User: The target is ribosomal RNA large subunit methyltransferase H from Flavobacteriales, possibly a single domain of it: MKLVLLACGKTQPAQLEPLIADFSKRIKRYLPFEIIYTRDLKFKGNTDPDFMRQKEGEVLLSQLQPQDQVWILDEAGRQFTSRGFAKRLQKAMNAGPKRLVLIIGGAYGFSQEVREKADFSLSLSEMTFNHQVVRLMAVEQLYRALSILRGDPYHND

The starting design is a 66-residue minibinder: SSERAEFRSEIRRIARFLRRLLPDRPLETKRSAFKRVVKLQGESYGGDPAFEFTDEELDDLLREAD

Co-folded model of the target and the binder:
């Protein structure tokens, strides 16, 4: 199984980039992993947020394959303890999809079409995080879950 | 004021996260990332000074996050 983090937009703060890269390298020690960034979309300043959300959704869906297991990061999704998330990840891995795709939305959130495509919705916090900060949180949480499953000493209870 | 308290709590949580994330990384790298994160999180408040932190405040928050 390959693990894919699918993030909306290529623009990323230079200060966060080396931290995300380090966690990506750590995840790759456990299983095949990649981060896919969709192209940045240009909108006029008066563009309707619903239209922007729909266009972001179309680009995200274009990156999916028919047999993908699809998760979305959504503040309204299900929350877990670190060990609970590790168990959920292990269950998904045991099901044996070719890819598990975790989607991070853009600034405007997810379209209905993306939500309907998702097999599971995950929340990292009830609080709203900036979508670029969520990328760092996501790779750290994925690494933490894999370290728990492997019995490595990253996570402290 | 309740929004300020909630935001400050979130920033402390982020400071703890970054402090523990990469113990072998230079503190300046973590500080630079932390300042950027605080700025990104604060953008929804339209530049209100109540949601801005001085460099010294950010250093203290990051130091306290042992």
């Amino acid at each position: 199984m390959k693990l894919v983090l699918l993030a909306c937009g290529k623009t990323q703060p230079a200060q966060l980039e080396p931290l995300i890269a380090d966690f990506s390298k750590r995840i790759k020690r456990y299983l095949p992993f990649e981060i896919i960034y969709t192209r940045d979309l240009k909108f006029k300043g008066n563009t309707d947020p619903d239209f922007m959300r729909q266009k972001e959704g179309e680009v995200l869906l274009s990156q999916l394959q028919p047999q993908d297991q699809v998760w979305i990061l959504d503040e309204a999704g299900r929350q877990f303890t670190s060990r609970g998330f590790a168990k959920r990840l292990q269950k998904a891995m045991n099901a044996g999809p070719k890819r598990l795709v975790l989607i991070i939305g853009g600034a405007y959130g997810f379209s209905q079409e993306v939500r309907e495509k998702a097999d599971f919705s995950l929340s990292l916090s009830e609080m709203t995080f900036n979508h670029q900060v969520v990328r760092l949180m996501a790779v750290e949480q994925l690494y933490r879950a894999l370290s728990i499953l492997r019995g490595d000493p990253y996570h402290n209870d | 004021s309740s929004e300020r308290a909630e935001f400050r709590s979130e920033i402390r949580r982020i400071a703890r996260f970054l402090r523990r994330l990469l113990p072998d990384r230079p503190l300046e790298t973590k500080r630079s990332a932390f300042k950027r994160v605080v700025k990104l999180q604060g953008e929804s408040y339209g530049g209100d000074p109540a949601f801005e932190f001085t460099d010294e405040e950010l250093d203290d928050l990051l130091r306290e996050a042992d």

How does it sit?

Expert: All structures and binding outcomes here are computed, not measured. On binder helix 1, Glu10 and Arg13 meet target Met127, Ile14 meets target Phe129, and Phe17 lies against target Leu136 and Glu140. The following loop sets Leu21 and Leu22 beside target Leu19. Helix 2 contributes Arg36, Val37, Leu40 and Gln41, around target Pro13, Asn130 and Val133. This design is the parent until a candidate beats it.

User: Binder Ser44, on helix 2, has no steady target contact. Should I expect Ser44 to Asn to boost binding?

Expert: No, expect about the same binding. Asn44 hydrogen-bonds to the backbone of target Thr128, but that may only replace a bond to water. The parent stays.

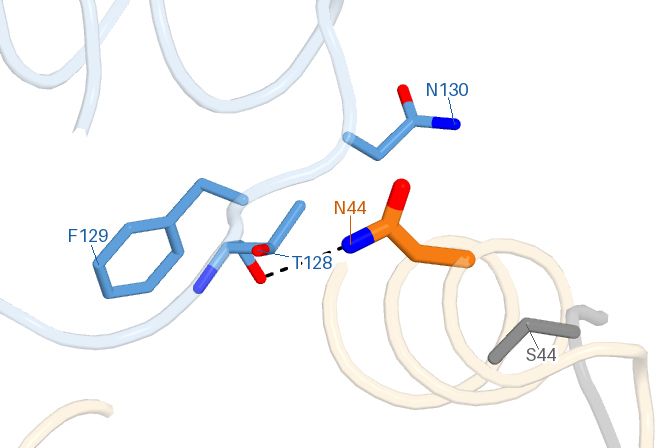
Ser44 to Asn beside target Thr128, Phe129 and Asn130, with the old side chain gray, the new orange and the target blue. The close-ups each come from a single predicted structure, whose polar contacts are dashed; the discussion ignores those that don't recur across predictions.

User: Leu18 grazes target Leu19 and Leu136, Leu21 touches target Leu19, Phe23 and Glu140, and Leu40 touches target Asn130 and Val133. What is expected of Leu18 to Val, Leu21 to Ile and Leu40 to Thr together?

Expert: Binding is likely impaired relative to the parent. No reliable pose emerges, so contacts cannot identify the cause.

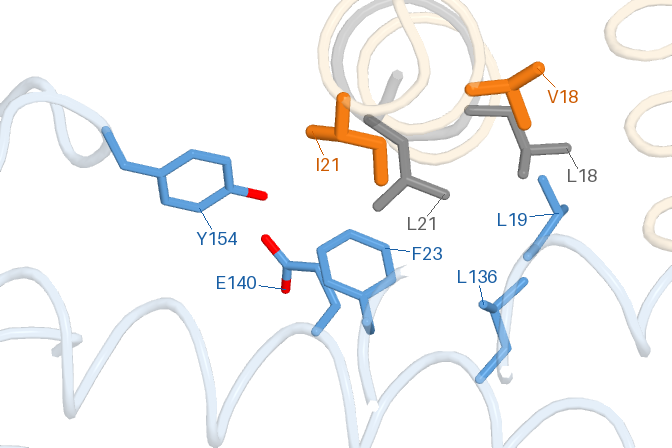
Leu21 to Ile and Leu18 to Val, with target Leu19, Phe23 and Leu136.

User: Take Arg13 to Ala, beside target Met127, Leu21 to Ile, beside target Leu19, Phe23 and Glu140, and Asp60 to Ala, off the interface on helix 3. Does this candidate lose affinity?

Expert: No, it gains greatly in predicted affinity and becomes the parent. Ala13 still touches target Met127, though Glu10 slips back, and Ala60 makes no contact. Ile21 trades target Leu19 for Leu136. Its branching may suit that greasy patch, but no swap is isolated.

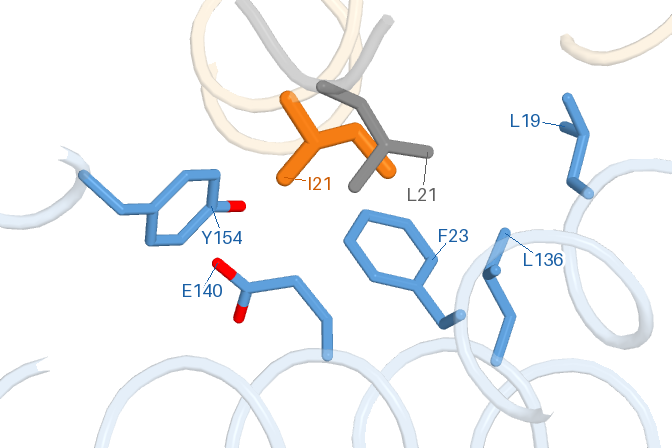
Leu21 to Ile, with target Leu19, Phe23, Leu136 and Glu140.

User: Ser9 and Glu10 skim the target's Met127 loop, while Phe17 rests on target Leu136, Met137 and Glu140. Ser9 to Thr, Glu10 to Asp and Phe17 to Leu: keep or toss?

Expert: Toss; predicted binding worsens sharply, with no dependable pose. Losing the broad aromatic ring is a plausible cause, though the other swaps may contribute.

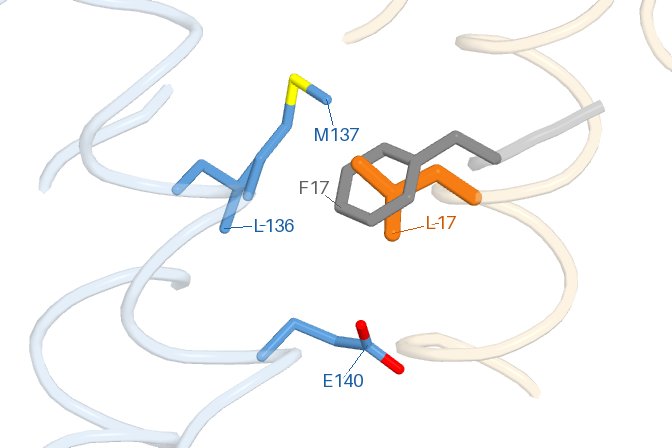
Phe17 to Leu, with target Leu136, Met137 and Glu140.

User: I'm thinking about Lys35 to Ser, Leu40 to Val and Asp48 to Gly. Only Leu40 touches the target, at Asn130, Gln132 and Val133. Worth it?

Expert: Not for binding; little change is expected. Val40 reaches only target Asn130, a loss apparently tolerated here. Ser35 on helix 2 and Gly48 in a loop stay off the interface.

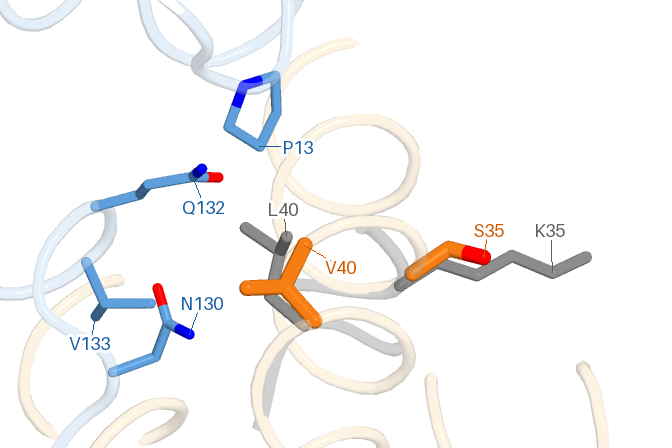
Leu40 to Val and Lys35 to Ser, with target Asn130, Gln132 and Val133.

User: Binder loop residue Arg25 forms a salt bridge with target Asp22 but sits near target Arg26. Would Arg25 to Glu improve on the parent?

Expert: No, the predicted change is lateral. Glu25 leans on target Leu19. Losing the salt bridge may offset relief from repulsion between the arginines.

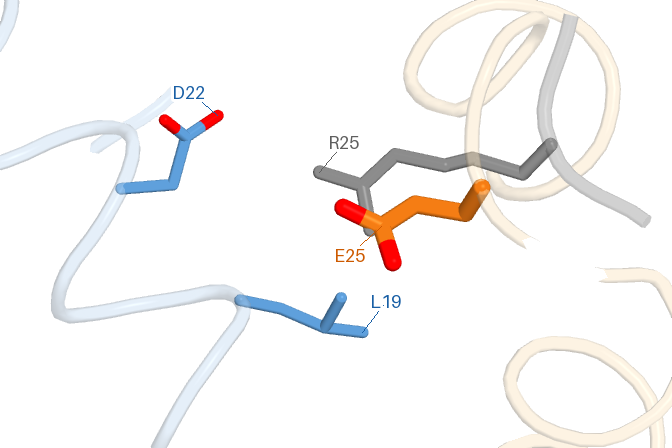
Arg25 to Glu, with target Leu19 and Asp22.

User: Arg20, on helix 1, pairs with target Glu140 near target Arg144. Arg36 touches target Pro13 and Gln15, and Leu40 target Asn130, Gln132 and Val133. Should Arg20 to Thr, Arg36 to Leu and Leu40 to Trp boost binding?

Expert: No, expect a steep decline. The binder cannot be placed confidently. Threonine cannot keep the salt bridge and tryptophan may crowd the site, but either explanation is inference.

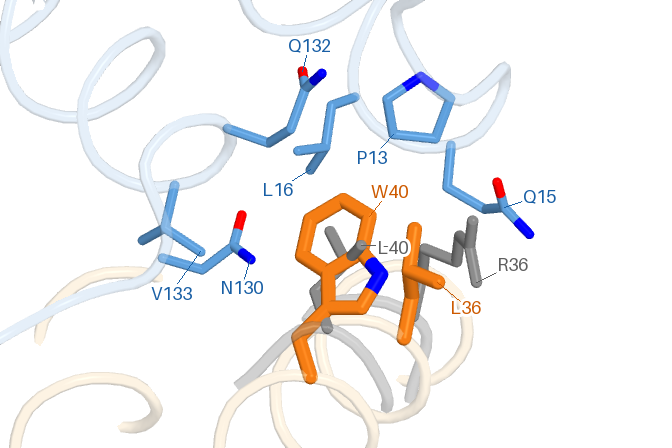
Leu40 to Trp and Arg36 to Leu, with target Pro13, Gln15 and Val133.

User: Ile14 touches target Phe129, and Arg36 and Leu40 sit as just described. Give the expected outcome of Ile14 to Leu, Arg36 to Ile and Leu40 to Thr.

Expert: Likely comparable to the parent. Leu14 keeps target Phe129, and Ile36 meets target Gln15 and Leu16. Thr40 touches target Pro13, Gln132 and Val133, with a backbone hydrogen bond to target Asn130. These gains may be canceled elsewhere, as Leu22 leaves target Leu19, Val37 leaves target Leu16 and Arg25 loses its salt bridge.

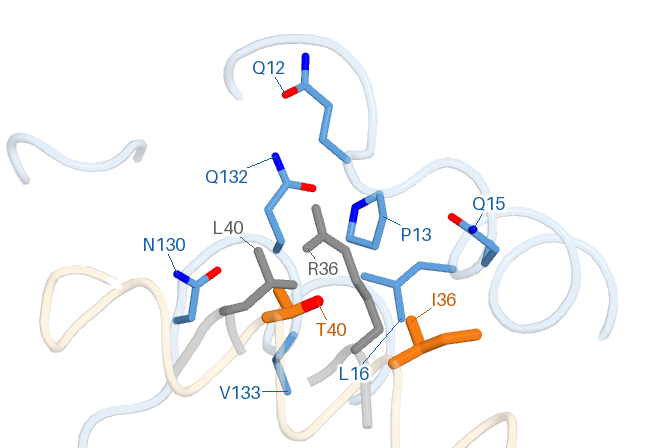
Leu40 to Thr and Arg36 to Ile, with target Pro13, Gln15, Leu16 and Asn130.

User: Ile21 lies against target Phe23, Leu136 and Glu140, with Arg36 by target Pro13 and Leu40 by target Asn130. Does combining Ile21 to Val, Arg36 to Ile and Leu40 to Gly lose affinity?

Expert: Yes, a large loss is predicted, and the pose is uncertain. Valine and glycine both remove nonpolar surface, and glycine may also loosen helix 2.

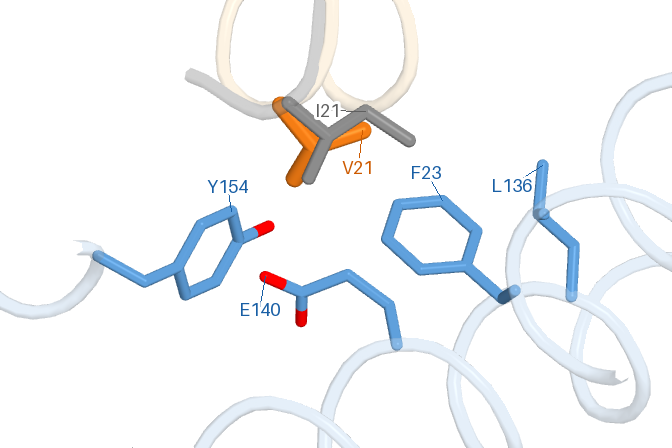
Ile21 to Val, with target Phe23, Leu136 and Glu140.

User: In the binder's loop, Leu22 touches target Leu19. Leu22 to Gln: keep or toss?

Expert: Keep; predicted binding improves greatly, making this the parent. Gln22 nestles against target Leu19, Asp22 and Phe23, hydrogen-bonding to that aspartate and the leucine's backbone. Arg25 gives up its salt bridge to lie on target Pro18 and Leu19, bonding to the proline's backbone. The amide probably satisfies polar groups that leucine cannot.

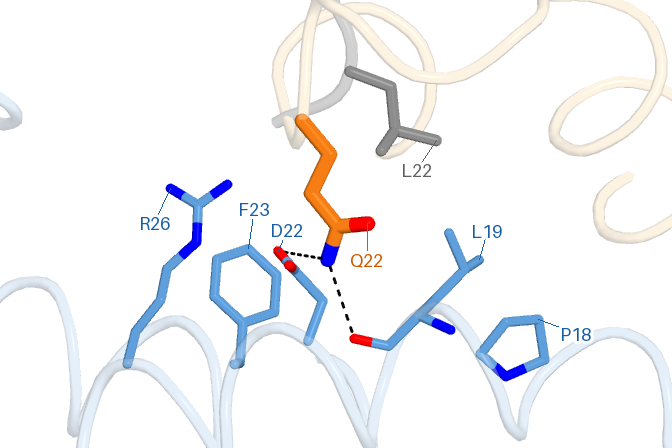
Leu22 to Gln, with target Pro18, Leu19, Asp22 and Phe23.

User: I'm considering Leu18 to Val alone. That helix 1 leucine only brushes target Leu19 and Leu136. Worth it?

Expert: Probably not; binding is predicted to fall steeply. Val18 has no steady target contact, and Arg25 lets go of target Pro18. Leucine may brace the binding loop, whereas valine is shorter and less suited to helices.

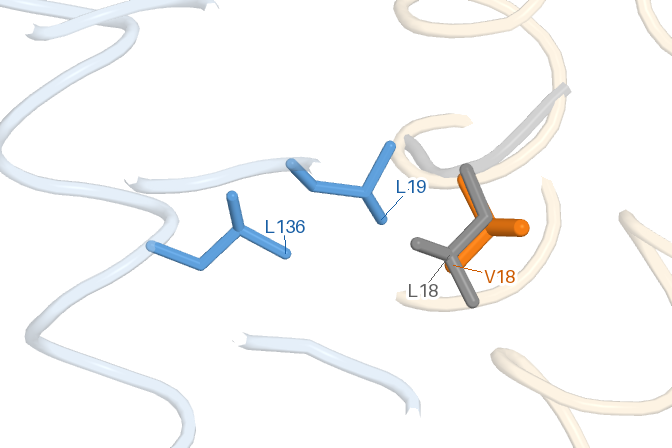
Leu18 to Val, with target Leu19 and Leu136.

User: Ser9 and Glu10 graze the target's Met127 loop, and Gln22 bonds to target Leu19 and Asp22. Would Ser9 to Asn, Glu10 to Leu and Gln22 to Pro improve on the parent?

Expert: No, a major setback is predicted. Asn9 makes no contact, Leu10 meets target Met127 and Phe129, and Pro22 meets target Phe23, Arg26 and Tyr154. Binder Asp24 pairs with target Arg26, while Ile21 shifts from target Leu136 to Leu19. Losing glutamine's hydrogen bonds may outweigh the additions.

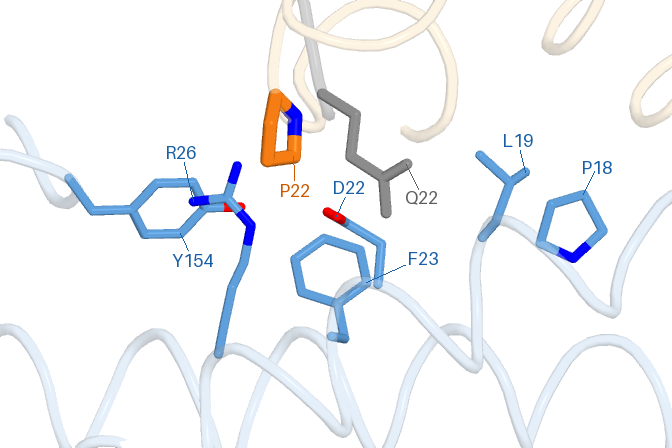
Gln22 to Pro, with target Leu19, Asp22, Phe23, Arg26 and Tyr154.

User: Leu40 now touches target Asn130 and Gln132. Should I expect a boost from Leu40 to Val alone?

Expert: No, expect a large decline. Val40 retains only target Asn130, and Gln22 loses its hydrogen bonds. Valine is tolerated in the earlier parent alongside other swaps, so context seems to matter: leucine may hold the orientation Gln22 needs.

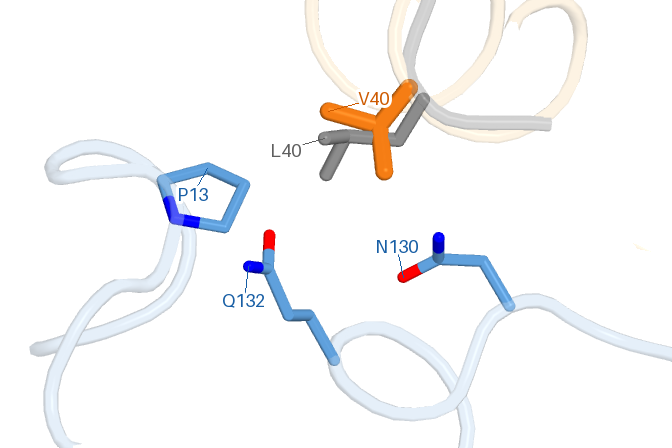
Leu40 to Val, with target Pro13, Asn130 and Gln132.

User: Ile14 touches target Phe129 and Val133, Phe17 covers target Leu136, Met137 and Glu140, and Gln41 bonds to the backbone of target Thr128 and Asn130. What is expected of Ile14 to Lys, Phe17 to Glu and Gln41 to Asn?

Expert: Binding is likely severely impaired, and no trustworthy pose appears. Charges probably suit this largely nonpolar patch poorly, especially an acid near target Glu140, and asparagine may fall short of the backbone.

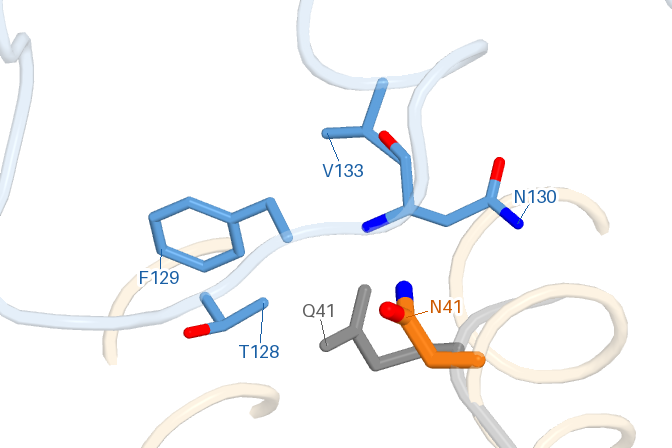
Gln41 to Asn, laid onto the parent's pose, with target Thr128, Phe129 and Asn130.

User: Thr29, on helix 2, has no lasting target contact. Does Thr29 to Glu lose affinity?

Expert: No, predicted affinity is preserved. Glu29 also stays clear of the target, which probably explains it, although Gln22 loses its packing against target Leu19. The parent stands.

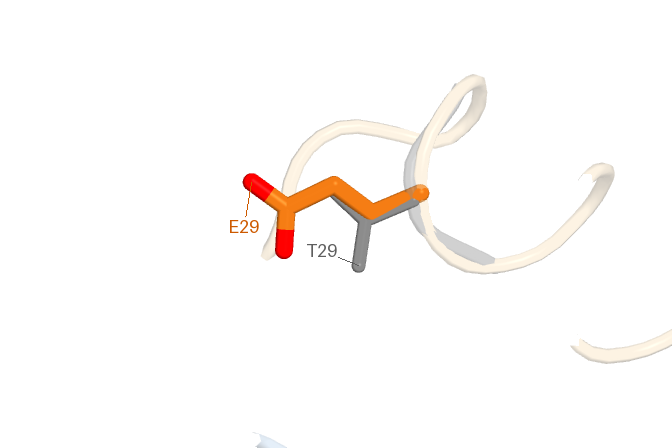
Thr29 to Glu, with no target residue near enough to draw.

User: Glu10 skims target Met127, Thr128 and Phe129, Ile14 touches target Phe129 and Val133, and Leu18 brushes target Leu19 and Leu136. Glu10 to Phe, Ile14 to Leu and Leu18 to Lys: keep or toss?

Expert: Toss; predicted binding is much worse, with the pose unresolved. Leu14 is tolerated in an earlier combination, so suspicion falls more on lysine's charge among leucines, or on the bulk of Phe10.

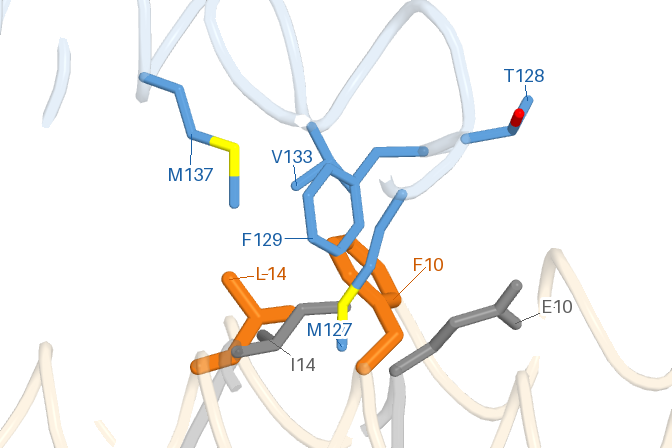
Glu10 to Phe and Ile14 to Leu, laid onto the parent's pose, with target Met127, Phe129 and Val133.

User: Which design comes out best, and what does this target want?

Expert: The best carries Arg13 to Ala, Leu21 to Ile, Leu22 to Gln and Asp60 to Ala, and is predicted to bind far better than the start, with a confident interface: SSERAEFRSEIRAIARFLRRIQPDRPLETKRSAFKRVVKLQGESYGGDPAFEFTDEELDALLREAD

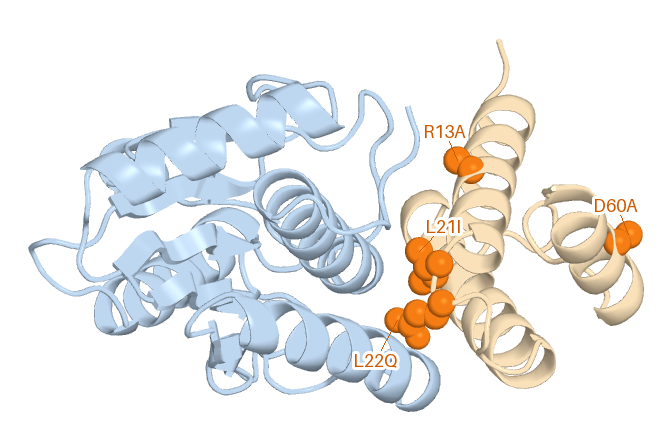
The whole final complex, target pale blue and binder pale orange, with changed side chains as orange spheres.

The predictions favor a nonpolar center, with binder Ile14, Phe17, Ile21 and Val37 covering target Phe129, Val133, Leu136 and Phe23. Around it they favor long polar side chains: Gln41 reaching the target's loop backbone, Arg20 pairing with target Glu140, and Gln22, the clearest single gain, bonding to target Leu19 and Asp22.

They also favor leucine at binder positions 18 and 40, where valine alone is costly in this design. On the weaker evidence of combined swaps, avoid charging the center, shrinking Phe17 or Ile21, or putting glycine or tryptophan at position 40. Swaps at binder positions 25, 29 and 44 offer no predicted gain.